# Designing a minibinder against a PEP-utilizing enzyme

The target is a PEP-utilizing enzyme from Megasphaera, possibly a single domain of it.

Target sequence: MGRNSAIGKVCIAESKEDLEKNFTDGCILVVRSARADFVDYMKRASAIVSEEAGLTSESAIVAITLGIPTVVGAAHAADTLENGEVVTVDASRGTIFRGEANAR

Starting binder sequence: QEEVKIPSAFSWMEILMEMKALSESNPEARRRYRRIRSLASRLLAAMEEGDDAARRELRSELRSALREFAEDEEIRSLGGINFASFAEAARLQ

Co-folded model of the target and the binder:
């Protein structure tokens, strides 16, 4: 469904300071793991890509509670993606495409 | 469009939508789904408050509630949940 996909610019954040400097509303937020002080930013992202795996990871909890498209267990996402590049996240399949793509 | 080689362990949104769909027509699924949503909401609150003991306890309860949903025989007889996908995503072991 369309709510399970998002297109946006990648924002890689390892700390709240990264978010304060680089976050833009509607971005694709790429993190190692979600933290409590990230939650207000995560609410404004179009999708979350998190390296930490697990149904009860903090990223998964935000997804359950807030309904934000989220992919977890995306190993090495922060090393593979680049800040500012446009990607499409298909959270229903757990896949990421560079550029704009039609997700089903 | 070029696919990025970042395999995800699982799609959480698909599982959540299937749970919700079952909850709309089955009272047992509804009760379990409401508990799962309540636990998740309380866990998020504990995260925001920095209450680490509550976070650990609620995370454990949520994991158990998810496993019980997936393993409930009445719910499994209804179909709808892709159990293999759920088990793979969960790494609940």
């Amino acid at each position: 469904m369309g709510r399970n996909s998002a297109i946006g610019k990648v924002c890689i954040a390892e700390s709240k300071e990264d978010l304060e400097k680089n976050f833009t509303d509607g971005c694709i937020l790429v993190v190692r793991s979600a933290r409590a002080d990230f939650v207000d930013y995560m609410k404004r992202a179009s999708a979350i890509v998190s390296e930490e795996a697990g149904l009860t990871s903090e990223s998964a909890i935000v997804a359950i509670t807030l309904g934000i498209p989220t992919v977890v267990g995306a190993a090495h996402a922060a090393d593979t993606l680049e800040n500012g590049e446009v990607v499409t996240v298909d959270a229903s399949r757990g896949t990421i495409f560079r550029g704009e793509a039609n997700a089903r | 469009q070029e696919e990025v080689k970042i395999p995800s362990a699982f799609s959480w949104m698909e599982i959540l939508m299937e749970m919700k769909a079952l909850s709309e027509s089955n009272p047992e699924a509804r009760r379990r789904y409401r508990r799962i949503r309540s636990l998740a909401s309380r866990l998020l609150a504990a995260m925001e408050e920095g209450d680490d003991a509550a976070r650990r306890e609620l995370r454990s309860e949520l994991r158990s509630a998810l496993r019980e949903f997936a393993e409930d025989e009445e719910i499994r007889s209804l179909g709808g949940i892709n159990f293999a996908s759920f088990a793979e995503a969960a790494r609940l072991q």

All structures and binding outcomes described here are computed predictions rather than laboratory measurements.

## Round 1

The binder takes three substitutions: arginine 37 to tyrosine and serine 41 to glutamine in helix 2, and leucine 66 to glycine in helix 3. The variant scores below the starting design, which remains the baseline, the best design so far.

Originally, Arg37 hydrogen-bonds to the backbone of target Ile64, Ser41 grazes target Thr65, and Leu66 rests on target Leu55. The model cannot place the variant reliably, so its contacts are unknown. Glycine removes a side chain and tends to destabilize helices, but any of the three could be responsible.

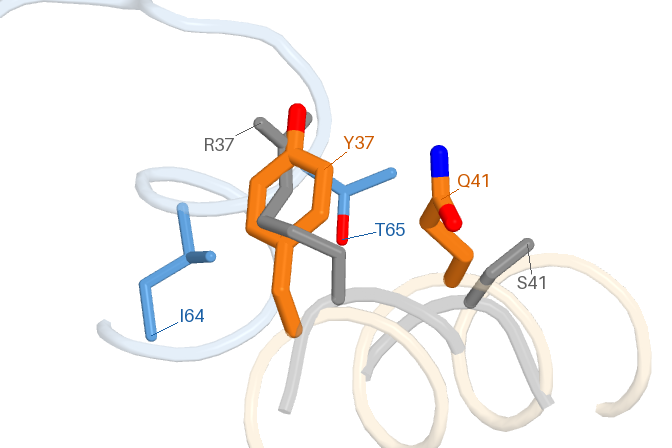
Arginine 37 to tyrosine and serine 41 to glutamine near target Ile64 and Thr65, with old side chains gray, new ones orange and target residues blue. These views use one predicted model apiece and draw its polar contacts as dashes; the text follows the consensus of the predictions, so the two can differ.

## Round 2

Glutamate 14 to glycine in helix 1 is paired with arginine 55 to glutamate in helix 3. This design comes out ahead in the prediction and becomes the baseline.

Position 14 only skims the target before and after. Position 55 trades a salt bridge with target Glu58 for a like-charge pairing, normally a penalty. Gains elsewhere may compensate: binder Trp12 adds a backbone hydrogen bond with target Thr70, while binder Met47 and Gln93 reach target Ala36 and Leu55, respectively. Neither substitution can be credited alone.

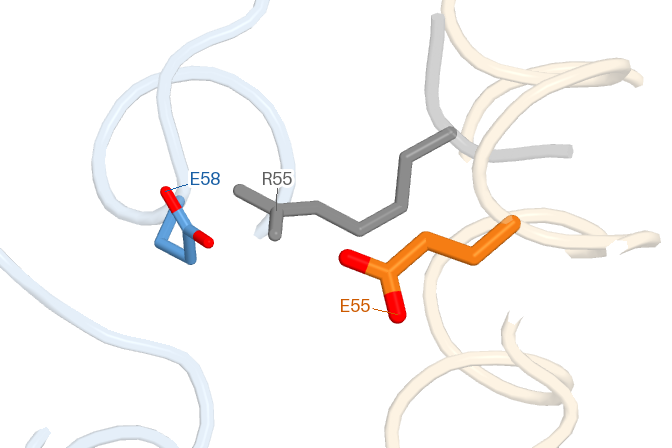
Arginine 55 to glutamate beside target Glu58.

## Round 3

Two loop residues change, alanine 9 to valine and glutamine 93 to isoleucine. The result is predicted to bind more weakly than the baseline.

Ala9 makes a backbone hydrogen bond with target Gly73 and touches target Ala74. With valine, these contacts shift to target Val72 and Gly73, suggesting that the branched side chain displaces the loop. Position 93 contacts target Leu55 either way.

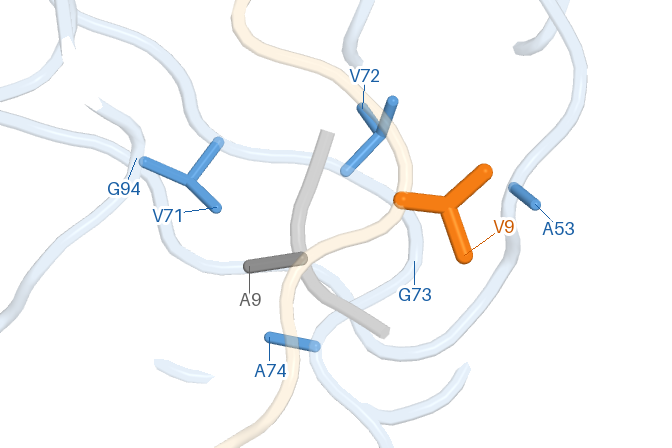
Alanine 9 to valine near target Val72, Gly73 and Ala74.

## Round 4

This round combines phenylalanine 10 to tyrosine in the opening loop with arginine 59 to leucine in helix 3. It scores far below the baseline.

Phe10 lies against target Leu55 and Val72, a nonpolar setting that may not suit tyrosine's hydroxyl. Arg59 hydrogen-bonds to the backbone of target Thr56 and forms a salt bridge with target Glu58, and a leucine side chain can do neither. With no dependable structure for the variant, both explanations remain inferences.

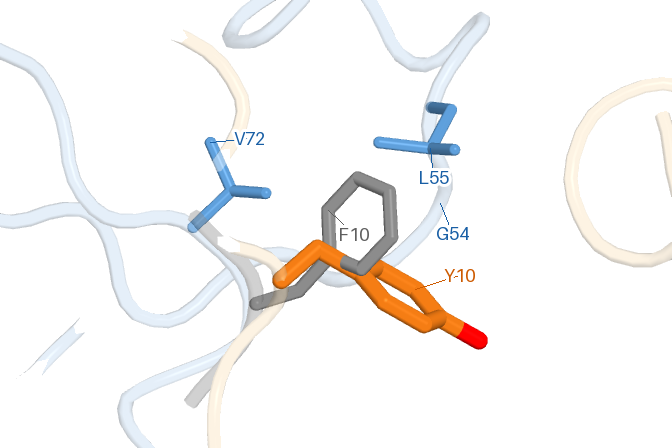
Phenylalanine 10 to tyrosine with target Gly54, Leu55 and Val72.

## Round 5

Glutamate 2 to glutamine and glutamate 3 to lysine in the opening loop accompany leucine 16 to alanine in helix 1. By the model, the variant is less likely to bind.

Position 2 keeps its backbone bond with target Arg98, and position 3 stays on target Phe97 while adding Thr95. Ala16, however, hardly reaches target Ile64, which leucine covered, and binder Ala40 loses its contacts with target Ile64 and Thr65. Thinner packing here is a plausible cause.

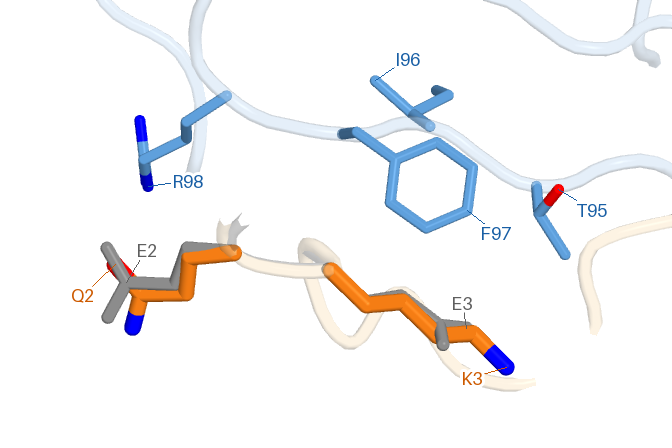
Glutamate 3 to lysine and glutamate 2 to glutamine along target Thr95 to Arg98.

## Round 6

Leucine 16 to phenylalanine is tried with arginine 63 to glutamate in helix 3. The pair comes out behind in the prediction.

Phe16 still meets target Ile64, but binder Arg37 stops packing there, perhaps crowded by the ring. Glu63 loses the hydrogen bond that arginine made to target Thr56. Either loss could matter.

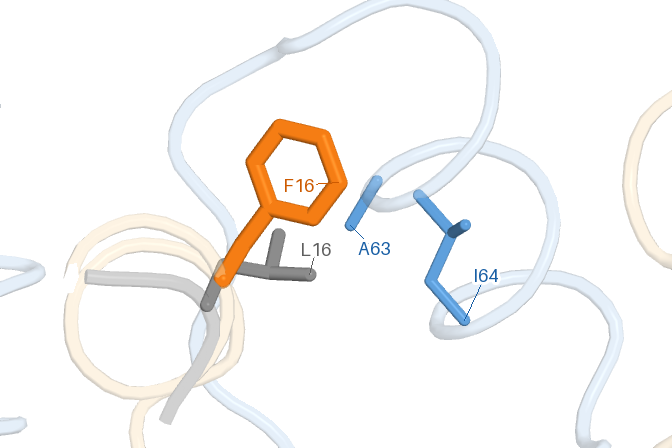
Leucine 16 to phenylalanine beside target Ala63 and Ile64.

## Round 7

The substitutions are glutamine 1 to asparagine and leucine 66 to phenylalanine. The design scores below the baseline.

Asn1 stays against target Ala101 and adds hydrogen bonds to the backbone of target Arg98 and Glu100. Phe66 extends beyond target Leu55 to Thr56 and Ile64. Yet binder Trp12 loses its backbone bond with target Thr70, and binder Arg37 and Met47 lose packing. The larger ring may gain contacts at its neighbors' expense.

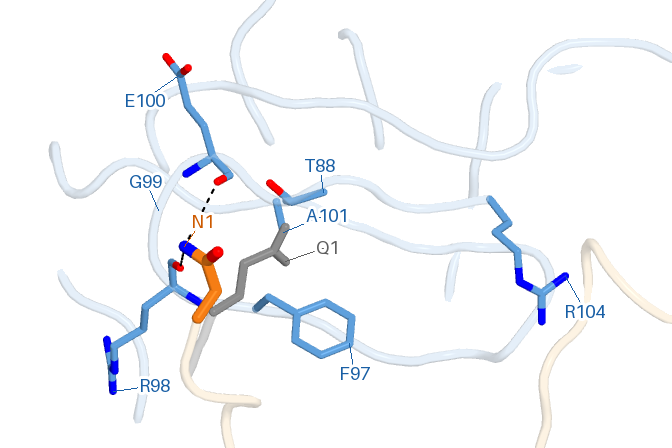
Glutamine 1 to asparagine near target Arg98, Glu100 and Ala101.

## Round 8

Glutamate 2 to arginine is the only substitution. It scores about level with the baseline and is not kept.

The backbone hydrogen bond with target Arg98 survives the charge reversal, suggesting that this position works through its main chain. Binder Ala89 loses contact with target Leu55 at no evident cost.

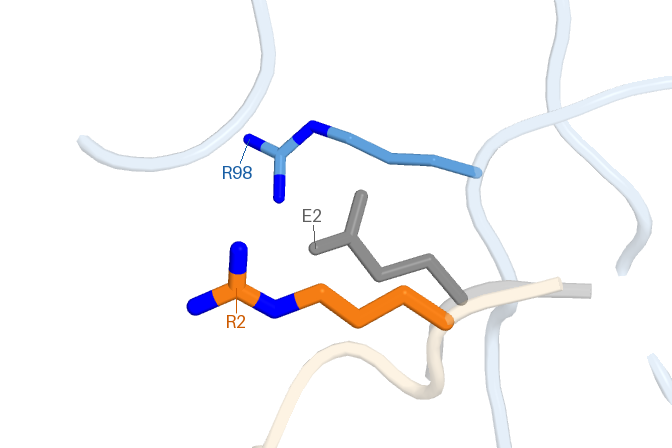
Glutamate 2 to arginine beside target Arg98.

## Round 9

Serine 11 to leucine, just before helix 1, comes with serine 41 to valine. Binding is predicted to be weaker.

Ser11 hydrogen-bonds to the backbone of target Ala91, whereas leucine simply leans on target Gly94. Binder positions 40 and 41 both lose backbone hydrogen bonds to target Thr65. The added nonpolar bulk apparently fails to repay these losses.

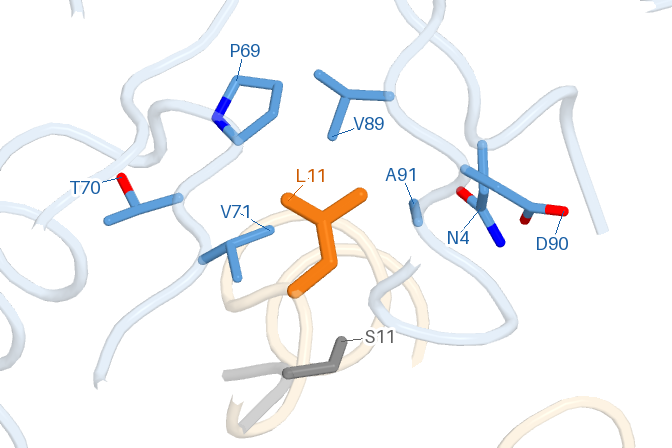
Serine 11 to leucine near target Thr70, Val71 and Ala91.

## Round 10

Leucine 16 to phenylalanine and leucine 66 to phenylalanine now appear together. The combination scores below the baseline.

Phe16 keeps leucine's contact with target Ile64, and Phe66 again spreads from target Leu55 to Thr56 and Ile64. As in round 7, binder Trp12 loses its backbone bond with target Thr70. The repetition points toward crowding by Phe66, although that substitution is not isolated.

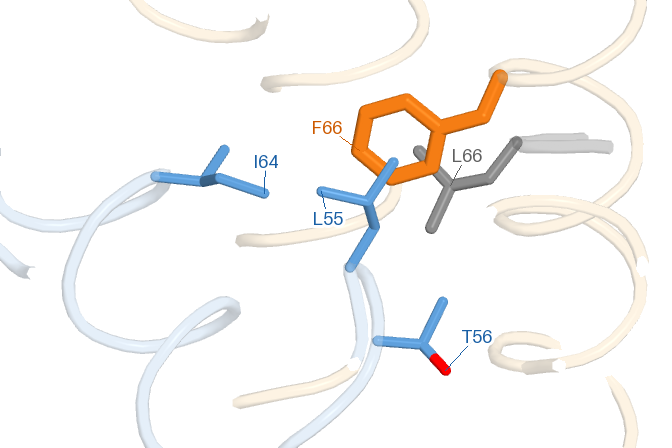
Leucine 66 to phenylalanine with target Leu55, Thr56 and Ile64.

## Round 11

Glutamine 1 to glutamate joins serine 11 to alanine. The model rates this variant less likely to bind.

Position 1 retains its contact with target Ala101. Ala11 sits against target Ser92 and Arg93 but lacks the hydroxyl that bonded to target Ala91. Both a larger and a smaller nonpolar replacement have now accompanied a setback, hinting that the hydroxyl matters.

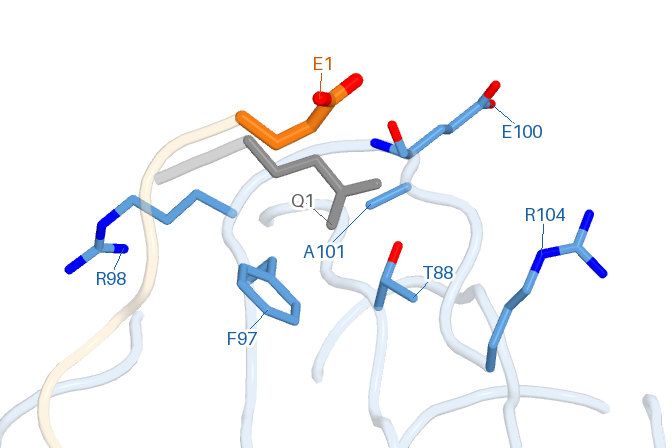
Glutamine 1 to glutamate near target Glu100, Ala101 and Arg104.

## Round 12

Glutamine 1 to glutamate returns, with isoleucine 6 to glutamine in the opening loop and alanine 90 to tyrosine in helix 5. The design comes out far behind in the prediction.

Ile6 nestles among target Ala74, Ala77 and Ile96. Glutamine loses the Ala77 contact and brings a polar amide into this nonpolar patch, which is probably costly. Tyr90 presses on target Leu55, which alanine only grazed, and binder Ala89 loses its contact there, so crowding may contribute. Glu1 stays on target Ala101.

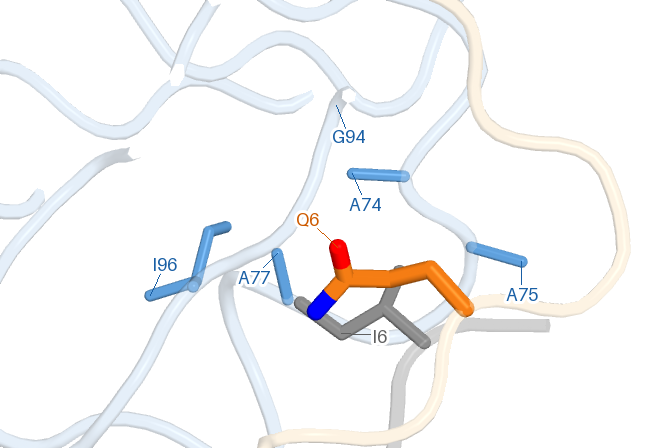
Isoleucine 6 to glutamine among target Ala74, Ala77 and Ile96.

## Round 13

The opening loop receives alanine 9 to serine and serine 11 to alanine. This variant is predicted to bind more weakly.

Ser9 loses alanine's backbone bond with target Gly73 and only brushes the surrounding surface. Ala11 touches target Arg93 but again forfeits the bond to target Ala91. The loop appears less well anchored, and binder Leu66 also leaves target Leu55.

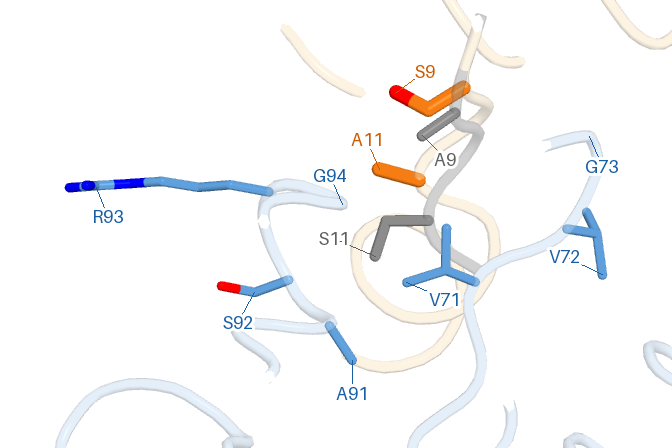
Serine 11 to alanine and alanine 9 to serine near target Gly73, Ala91 and Arg93.

## Round 14

Helix 2 takes arginine 37 to glutamine and leucine 43 to serine. The prediction is essentially unchanged, and the baseline stays.

Gln37 no longer packs against target Ile64 but preserves the hydrogen bond to its backbone. Ser43 still contacts target Ile61, which binder Arg59 now reaches too. These positions seem to tolerate smaller side chains when the main contacts survive.

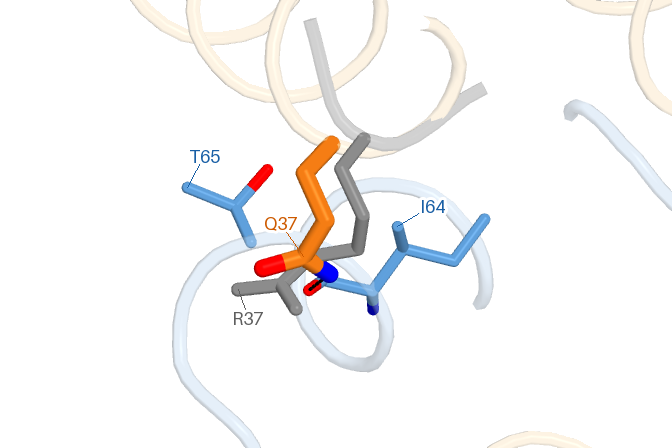
Arginine 37 to glutamine beside target Ile64 and Thr65.

## Round 15

Phenylalanine 10 to leucine is tested alone. It is predicted to bind more tightly and enters the baseline.

Leucine keeps both the backbone hydrogen bond and the packing with target Val72, while giving up the ring's contact with target Leu55. The gain belongs to this substitution, but no new contact explains it. A smaller nonpolar side chain may fit with less strain.

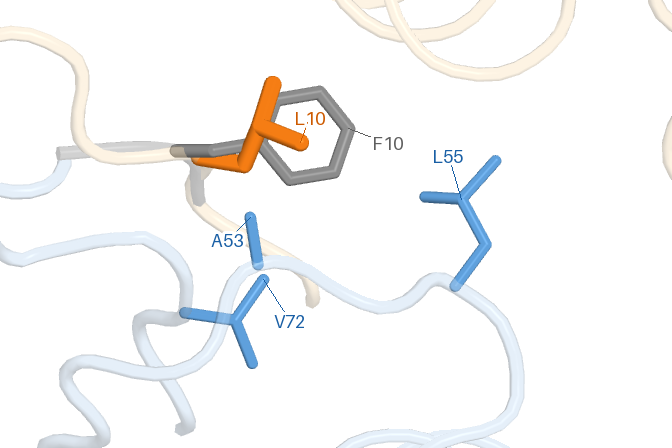
Phenylalanine 10 to leucine with target Ala53, Leu55 and Val72.

## Round 16

Methionine 13 to glycine in helix 1 is combined with asparagine 82 to glutamine in helix 5. The design scores above the baseline, and both are carried forward.

Met13 lay against target Gly67, Pro69 and Ala91, and glycine gives up that packing. Its neighbor Gly14, however, gains a backbone hydrogen bond with target Ala91, so removing the side chain may let the main chains approach. Position 82 makes only glancing contact around target Ser92 in this comparison, though its share cannot be separated.

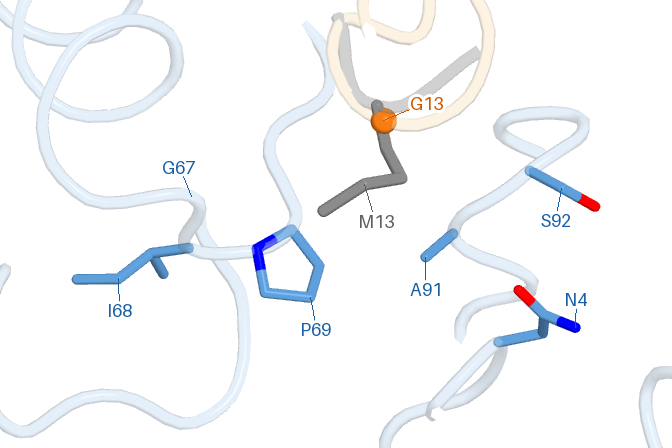
Methionine 13 to glycine near target Gly67, Pro69 and Ala91.

## Round 17

Methionine 17 to glutamate and lysine 20 to arginine in helix 1 accompany leucine 66 to glutamine. By the model, the variant is more likely to bind, and it becomes the baseline.

Where Met17 merely brushed target Ser92, Glu17 hydrogen-bonds to target Asn4 and Ser92. Binder Gly13 also gains a bond to that asparagine. Gln66 preserves the packing against target Leu55 and adds a hydrogen bond to its backbone. These bonds may outweigh any repulsion between Arg20 and target Arg3, where lysine had no steady contact.

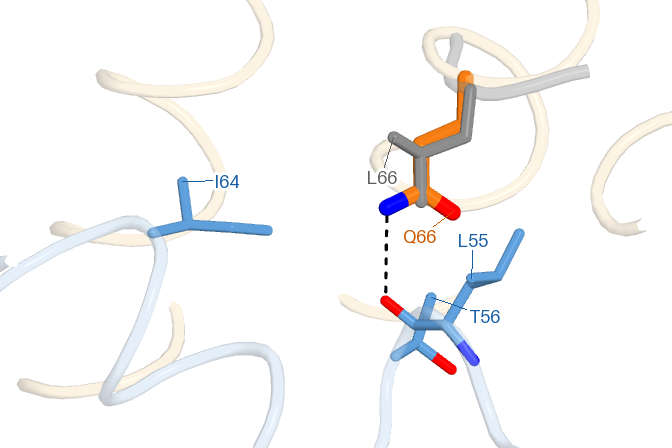
Leucine 66 to glutamine with target Leu55, Thr56 and Ile64.

## Round 18

Glutamine 1 to arginine is paired with leucine 10 to phenylalanine. The pair scores below the baseline.

Arg1 settles on target Phe97, which glutamine only skimmed. Phe10 makes the same contacts with target Val72 as leucine, so the contacts do not explain the decline. It does agree with round 15's preference for leucine, although Arg1 may contribute.

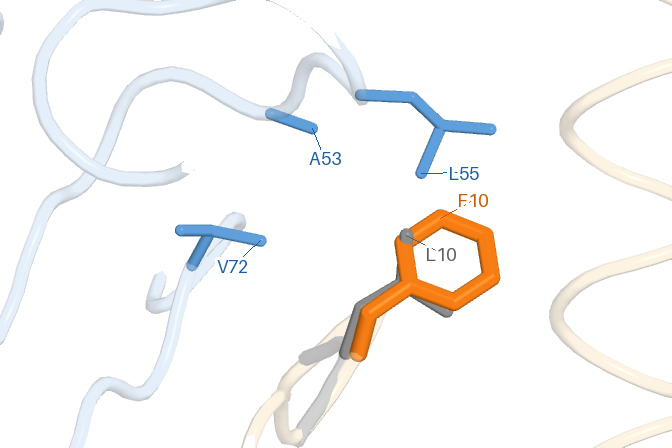
Leucine 10 to phenylalanine with target Ala53, Leu55 and Val72.

## Round 19

Helix 2 receives isoleucine 36 to tryptophan and methionine 47 to histidine. The result is predicted to bind far more weakly.

Trp36 keeps isoleucine's contact with target Ile64, while position 47 moves from target Glu58 to Val39. In helix 1, Trp12 leaves target Val72, and Gly13 and Glu17 lose hydrogen bonds to target Asn4 and Ser92, respectively. Such distant losses suggest that one or both rings shift how the binder sits.

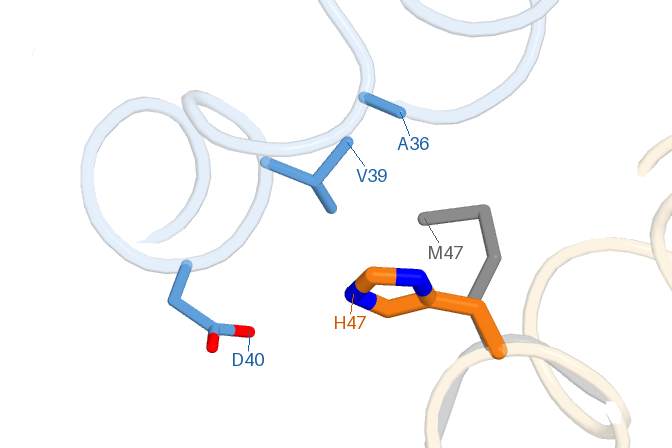
Methionine 47 to histidine near target Ala36, Val39 and Asp40, with the old binder laid onto the new pose.

## The best design and what the target favors

The best design is the one from round 17, which scores far above the start. It carries Gly14 and Glu55 from round 2, Leu10 from round 15, Gly13 and Gln82 from round 16, and Glu17, Arg20 and Gln66 from round 17.

Final binder sequence: QEEVKIPSALSWGGILEEMRALSESNPEARRRYRRIRSLASRLLAAMEEGDDAAERELRSELRSAQREFAEDEEIRSLGGIQFASFAEAARLQ

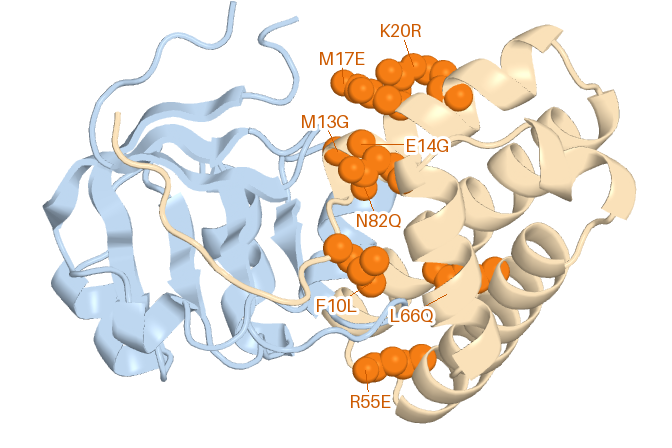
The final complex, with the target pale blue, the binder pale orange and side chains that differ from the start as orange spheres.

The predictions favor an opening loop that pairs its backbone with the target's, through binder positions 2, 4 and 10 against target Arg98, Ile96 and Val72. Position 2 accepts either charge. Nonpolar side chains suit Val4 and Ile6, alanine appears to suit position 9, and leucine over phenylalanine at position 10 is the one gain traced to a single substitution.

Around the start of helix 1, the favored design sets Trp12 against target Leu55, Ala60, Ile64 and Val72. Beside it, small or polar residues (Ser11, Gly13, Gly14 and Glu17) form hydrogen bonds with the target's Asn4, Ala91 and Ser92.

Further along, binder Leu16, Ile36, Ala40 and Leu44 cover the target helix around Ile64 with modest aliphatic side chains. Binder Arg59 bonds to target Thr56 and Glu58, while Gln66 combines packing and hydrogen bonding at target Leu55.

The predictions disfavor designs with rings at binder positions 16, 36, 47 or 66, a polar residue at 6, or nonpolar replacements for Ser11 and Arg59. These cautions come from combined substitutions and remain tentative. Likewise, the like-charge pairings of binder Glu55 and Arg20 arrive with other changes, so they are best read as tolerated by the model.